The starting design is a 94-residue, mostly helical minibinder aimed at a DUF2187 domain-containing protein from Secundilactobacillus. It lays a short strand alongside one of the target's strands, with helices resting on the surface nearby.

Target sequence: MFVQKIMTGDFVKCSQDDQFKQPFFGRVCRVIGQQAVVEVLNFHFTDRQIVSTNDFYVTIPTKNLRRVKITKCQRPDLSS

Starting design: SEELLEEEIEELFDAIVELVKNPNDEDDDDDDDDAFFNLIVRMRKLKESVKDPEKFKKIVSKLKKKMEKTGYEFNERFLESLFELAEKLDEEEQ

Backbone model:
Amino acid sequence: MFVQKIMTGDFVKCSQDDQFKQPFFGRVCRVIGQQAVVEVLNFHFTDRQIVSTNDFYVTIPTKNLRRVKITKCQRPDLSS
Amino acid sequence: SEELLEEEIEELFDAIVELVKNPNDEDDDDDDDDAFFNLIVRMRKLKESVKDPEKFKKIVSKLKKKMEKTGYEFNERFLESLFELAEKLDEEEQ
């Protein structure tokens, strides 16, 4: 697959954005073209100014986001 | 016991920090998903073992201060989101 589609409500990790010095986790609030508005859920303190200036909502190119999936093909056996 | 619960929550926060700090590796797309899935499973088990939400909040508050010393700050909505995901995972298994 070339690129996972980023959708509203997705949990995402951003590791490679020019605005941030360190990686962070966020939740996608809106997708606008090739960009997404992401609510920052955690962040390194060196990025506090960027987060605070944007009131915890930053716009990130979707190519810099990776969707974090919560379901996998391999489930353990179901137990009562 | 309170000490076991605190240790499990501390390990959970350490795992979150490791997940966010881990550089994106082209070969390891599934590793982050596996670690996040394991985190959700642990949150589910933790929620099942905790009957008193005030006790849980006290432990989280204590560990949040410790996590800030590692350099990462947490939005309060992140923890709420993790619990919501753990409940959704439990419902899907029914």

The binder's strand, around Tyr72 to Asn75, forms backbone hydrogen bonds with the target's stretch from Val40 to Phe45. Its first and last helices cover the target's Phe25, Phe11 and Leu41, while its aspartate-rich second helix meets the target's Lys13, Arg66, Lys69 and Lys72. All structures and outcomes here are computed predictions, untested by experiment. Each mutant is built on the best design so far, the parent sequence.

In terms of predicted binding, Val20→Ile leaves the binder on par with the parent sequence. Valine, in the first helix, lies against the target's Pro23, Phe24 and Phe25, whereas isoleucine keeps only Phe25. The extra carbon seems to buy nothing, and valine stays.

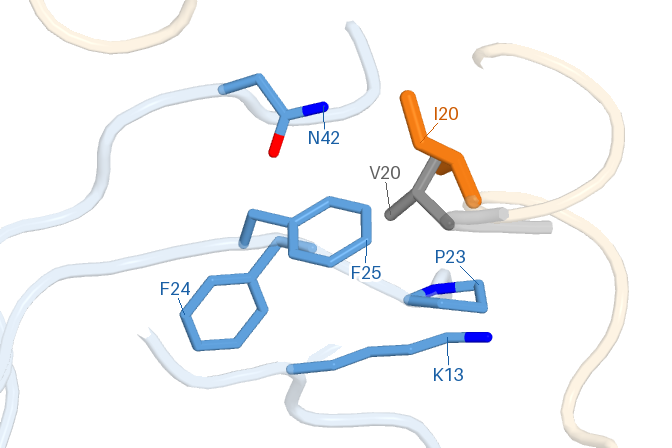
Val20→Ile near the target's Pro23, Phe24 and Phe25, with the old side chain in gray, the new one in orange and target residues in blue. Only one of the repeated predictions is pictured each time, with dashes for its possible hydrogen bonds; the text follows the consensus of the predictions, so the two can differ.

With Arg77→Val, binding is expected to stay level. The arginine, in the last helix, forms a salt bridge with the target's Glu39 but also sits near its positively charged Arg27. Valine only grazes Glu39 and Leu41. Losing an attraction and a repulsion together may roughly cancel out, and arginine is retained.

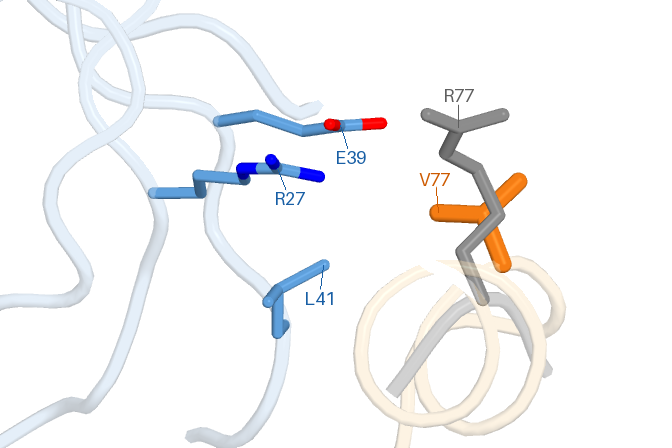
Arg77→Val with the target's Arg27, Glu39 and Leu41.

For Phe74→Tyr, modelled affinity is similar to that of the parent sequence. Either ring at this strand position rests against the target's Asn42, so the added hydroxyl appears tolerated but unused. Phenylalanine stays.

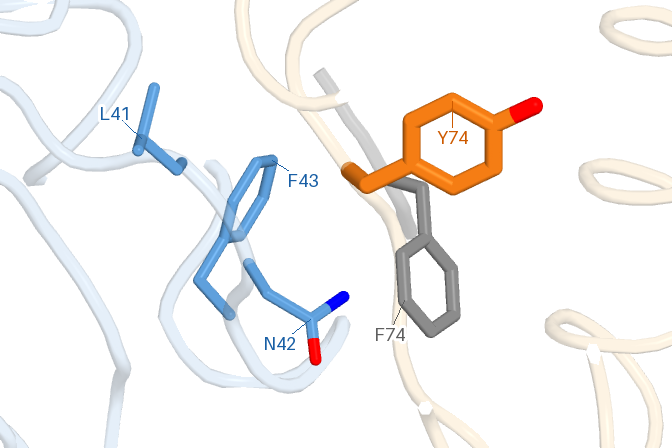
Phe74→Tyr beside the target's Leu41, Asn42 and Phe43.

Asn75→Leu is predicted to be an affinity-enhancing substitution. Asparagine, at the end of the binder's strand, hydrogen-bonds to the backbone of the target's Val40 and touches Leu41. Leucine gives up the Val40 bond, keeps the backbone pairing with Leu41 and reaches the target's Phe56. A nonpolar side chain probably suits these greasy neighbours better than an amide does.

Farther away, the binder's Phe37 and Ile40 gain contact with the target's Ile70, while its Val20 loses touch with the target's Phe25, so the benefit may not be purely local. This mutant becomes the parent sequence.

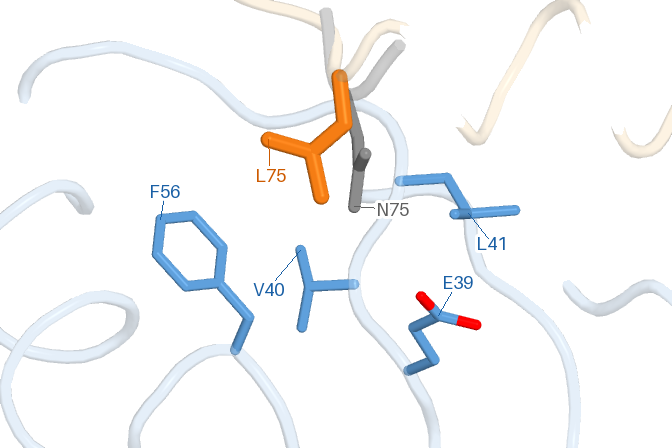
Asn75→Leu among the target's Glu39, Val40, Leu41 and Phe56.

If Asp31→Glu is made, the binder is expected to bind equally well. Neither side chain at this second-helix position makes lasting contact with the target, and the charge is unchanged. The substitution is not kept.

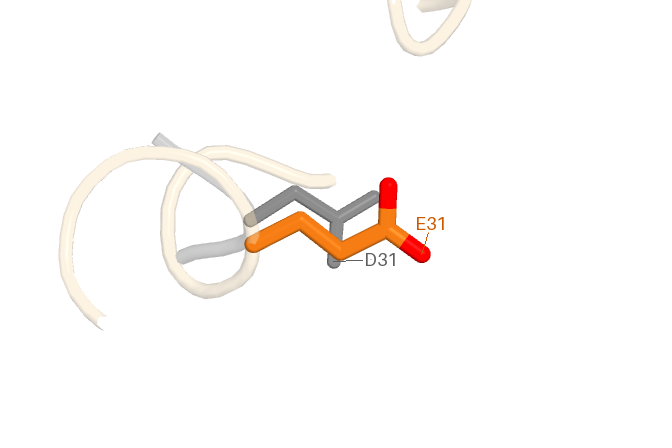
Asp31→Glu, with no target residue close enough to draw.

In terms of modelled binding, Phe78→Tyr makes the binder inferior to the parent sequence. Both rings, in the last helix, nestle against the target's Phe25, Leu41 and Asn42, and the mutant even gains hydrogen bonds elsewhere. The contacts do not explain the drop, but a hydroxyl may be costly to bury in this largely nonpolar spot. Phenylalanine remains.

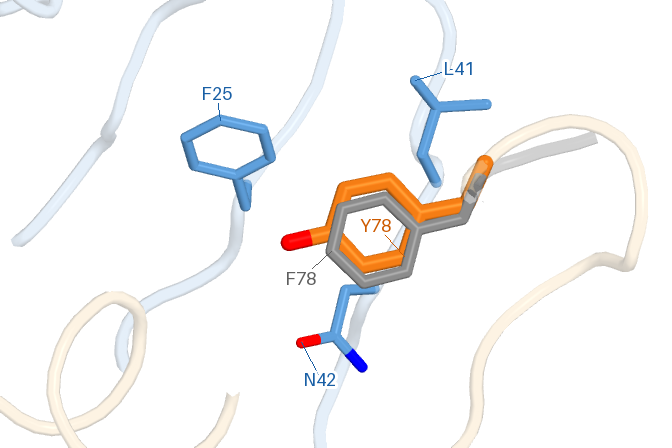
Phe78→Tyr against the target's Phe25, Leu41 and Asn42.

With Asp25→Ser, predicted binding holds steady. This loop position has no stable contact with the target in either form. Elsewhere, the binder's Glu84 gains a salt bridge to the target's Arg27 and its Arg77 lies less snugly against the target's Glu39, to no net effect. Aspartate stays.

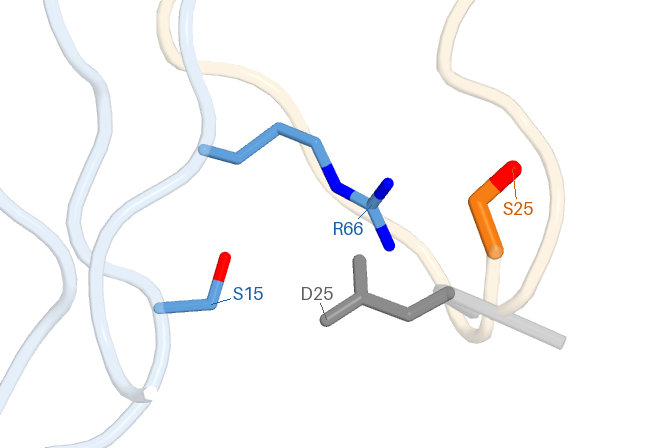
Asp25→Ser with the target's Ser15 and Arg66.

For Phe78→His, computed affinity is far lower. Phenylalanine's contacts with the target's Phe25, Leu41 and Asn42 have no counterpart to inspect, because the mutant cannot be placed reliably on the target. Histidine is smaller and more polar, and together with the tyrosine result it suggests that this site wants a wholly nonpolar ring. The parent sequence stands.

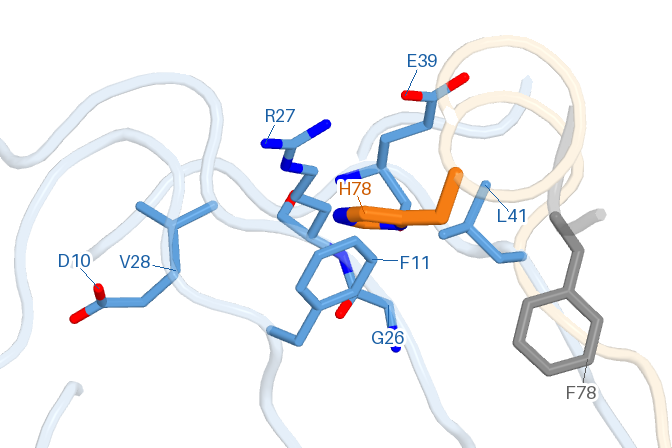
Phe78→His laid onto the earlier design's pose, with target residues including Phe11, Arg27, Glu39 and Leu41.

Tyr72→Ser is predicted to be a strongly affinity-reducing substitution. This strand tyrosine hydrogen-bonds to the backbone of the target's Pro23 and lies across Asn42, Phe43 and His44. Serine has a hydroxyl too, but presumably lacks the reach and the broad surface to do either job. No dependable binding arrangement emerges, and the mutant is dropped.

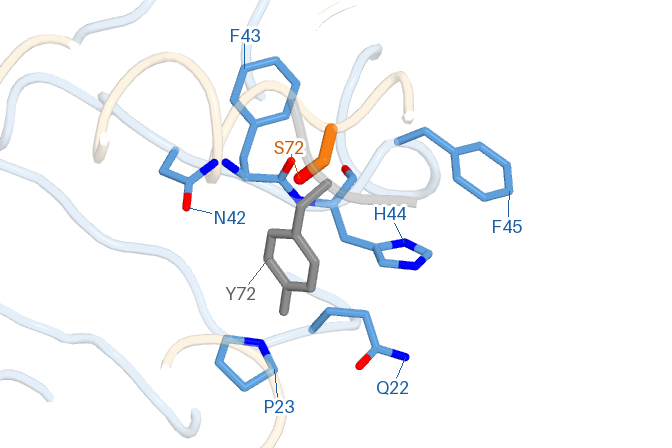
Tyr72→Ser laid onto the earlier design's pose, near the target's Pro23, Asn42, Phe43 and His44.

If Glu73→Pro is made, the binder is expected to bind far worse. Glu73 makes backbone hydrogen bonds to the target's Asn42 and Phe43, leans on Phe43 and forms a salt bridge with Arg48. Proline has neither a backbone NH nor a charge, and it fits poorly within paired strands. Any of these could be why the complex no longer takes a well-defined shape. Glutamate stays.

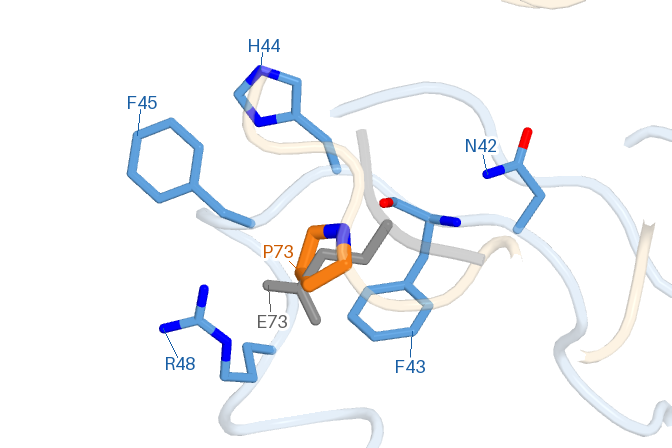
Glu73→Pro laid onto the earlier design's pose, near the target's Asn42, Phe43 and Arg48.

In terms of predicted binding, Tyr72→Thr leaves the binder far inferior to the parent sequence. Threonine generally suits strands, yet as with serine, the mutant finds no convincing position on the target. The likely requirement is the long aromatic side chain, which covers the target's Asn42 to His44 and carries a hydroxyl out to Pro23. Tyrosine is kept.

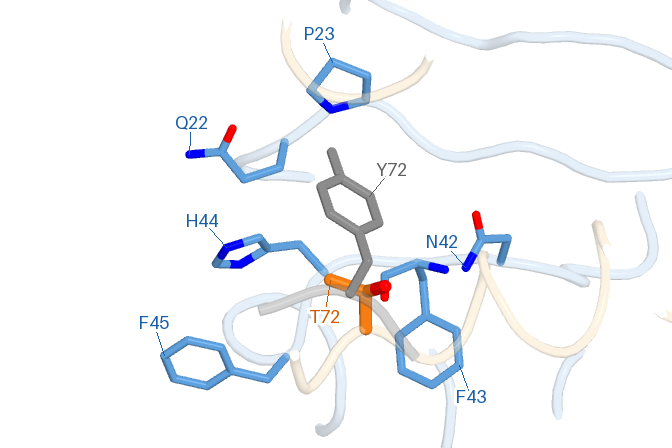
Tyr72→Thr laid onto the earlier design's pose, near the target's Pro23, Asn42, Phe43 and His44.

With Glu93→Gln, binding is expected to increase. Glutamate, near the tip of the last helix, has no lasting target contact, and glutamine merely brushes the target's Cys73 and Arg75. Elsewhere, the binder's Val20 regains the target's Phe25 and its Leu75 picks up Phe43, while its Asp29 loses a salt bridge to the target's Arg66. These mixed shifts offer no clear explanation for the gain. The substitution joins Leu75 in the parent sequence.

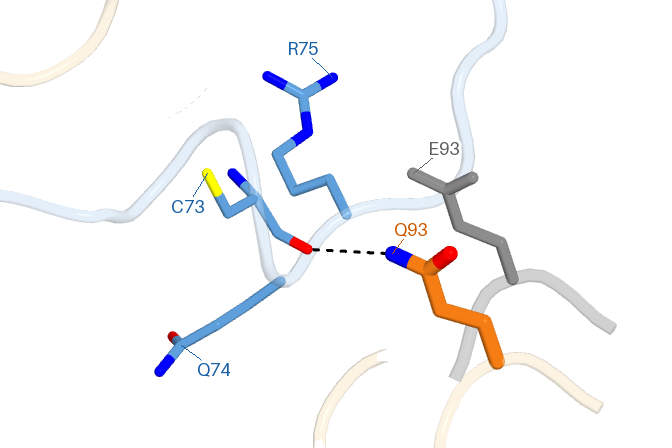
Glu93→Gln near the target's Cys73, Gln74 and Arg75.

For Asp29→Glu, modelled affinity is lower. The aspartate, in the second helix, only skims the target's Lys69, while the glutamate hydrogen-bonds through its backbone to Arg66. Across the interface, however, the binder's Val20, Tyr72 and Leu75 lose contact with the target's Phe25, Pro23 and Phe43, respectively. The new polar contact may come at the expense of better packing, and aspartate stays.

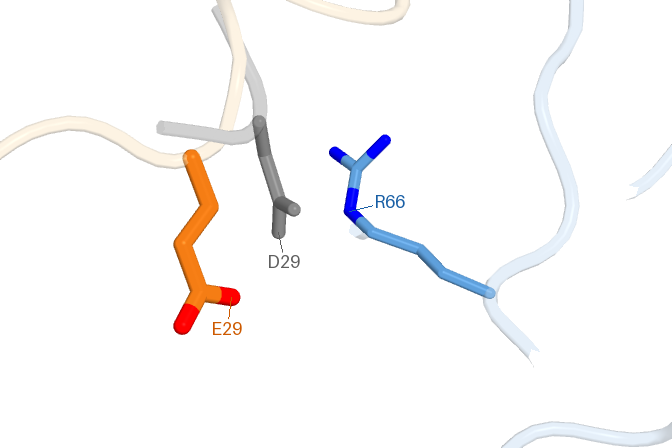
Asp29→Glu with the target's Arg66, the old binder laid onto the new pose.

Asp33→Asn is predicted to reduce affinity sharply. This second-helix aspartate sits against the target's Lys69 to Lys72 and hydrogen-bonds to the backbone of Thr71 and Lys72. Asparagine retains only a faint touch on Thr71. The two are nearly the same size, so the charge is probably what counts: a carboxylate accepts hydrogen bonds from backbone NH groups especially well, and it complements the flanking lysines. The mutant is discarded.

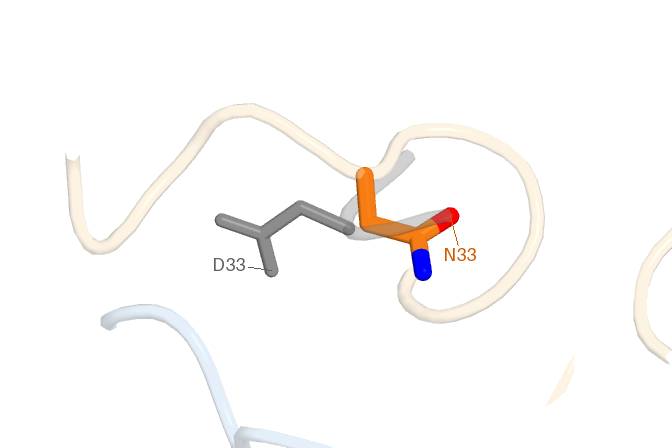
Asp33→Asn, the old binder laid onto the new pose, with no target residue close enough to draw.

If Glu26→Ser is made, the binder is expected to bind worse. Neither residue in this loop holds a contact with the target, so the contacts leave the result unexplained. A weaker long-range pull on the target's basic surface is possible, although removing the neighbouring charge at Asp25 made no difference. Glutamate remains.

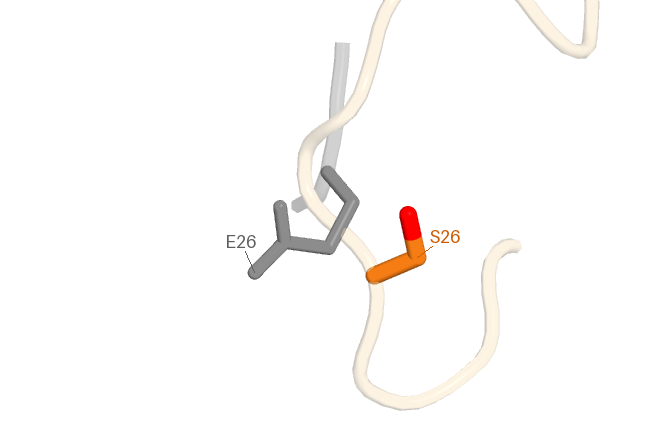
Glu26→Ser, with no target residue close enough to draw.

In terms of computed binding, Met67→Gln makes the binder much inferior to the parent sequence. Methionine, in the third helix, is only just in touch with the target's Asn42, and glutamine makes no persistent contact. The binder's Glu73 also loses its hydrogen bond to that Asn42, and its Val20 and Leu75 slip off the target's Phe25 and Phe43. Methionine may help hold the binder's strand in place from behind, a job a polar amide would do poorly. It is retained.

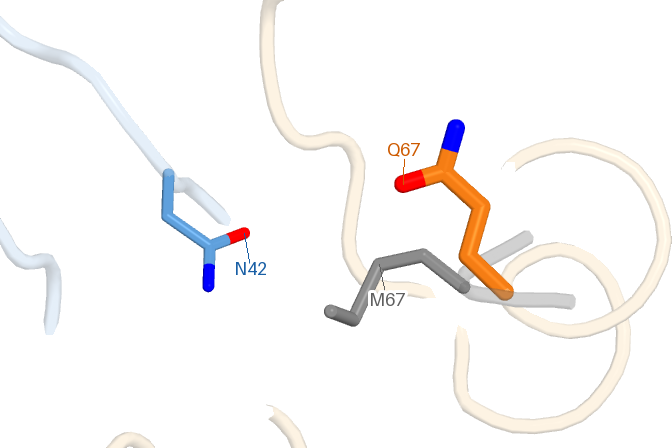
Met67→Gln near the target's Asn42.

The best design overall is Asn75→Leu/Glu93→Gln, which is predicted to bind far better than the starting design.

Final design: SEELLEEEIEELFDAIVELVKNPNDEDDDDDDDDAFFNLIVRMRKLKESVKDPEKFKKIVSKLKKKMEKTGYEFLERFLESLFELAEKLDEEQQ

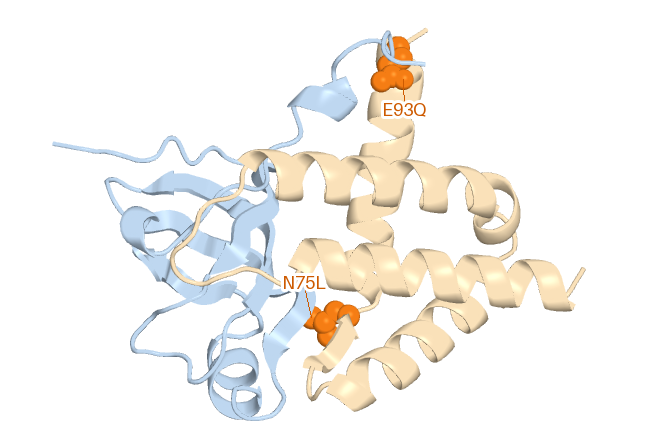
The whole final complex, with the target in pale blue, the binder in pale orange and the side chains that differ from the start as orange spheres.

For this target, the predictions favor a binder strand paired with the target's Leu41 to Phe45 and anchored by large side chains. On the binder, that means tyrosine at 72, a residue at 73 that can keep the backbone pairing (here a glutamate facing the target's Arg48), and leucine at 75 against the target's Leu41, Phe43 and Phe56. They also favor phenylalanine at 78, over the target's Phe25 and Leu41, and aspartate at 33, against its Lys69 to Lys72 segment. Met67, Glu26, Asp29 and Gln93 are preferred to the alternatives tried, though they make little direct contact.

Binder positions 20, 25, 31, 74 and 77 each tolerate the one substitution tried. What the predictions warn against is a small residue at 72, proline at 73, a more polar ring at 78, a neutral amide at 33 and a polar replacement for Met67.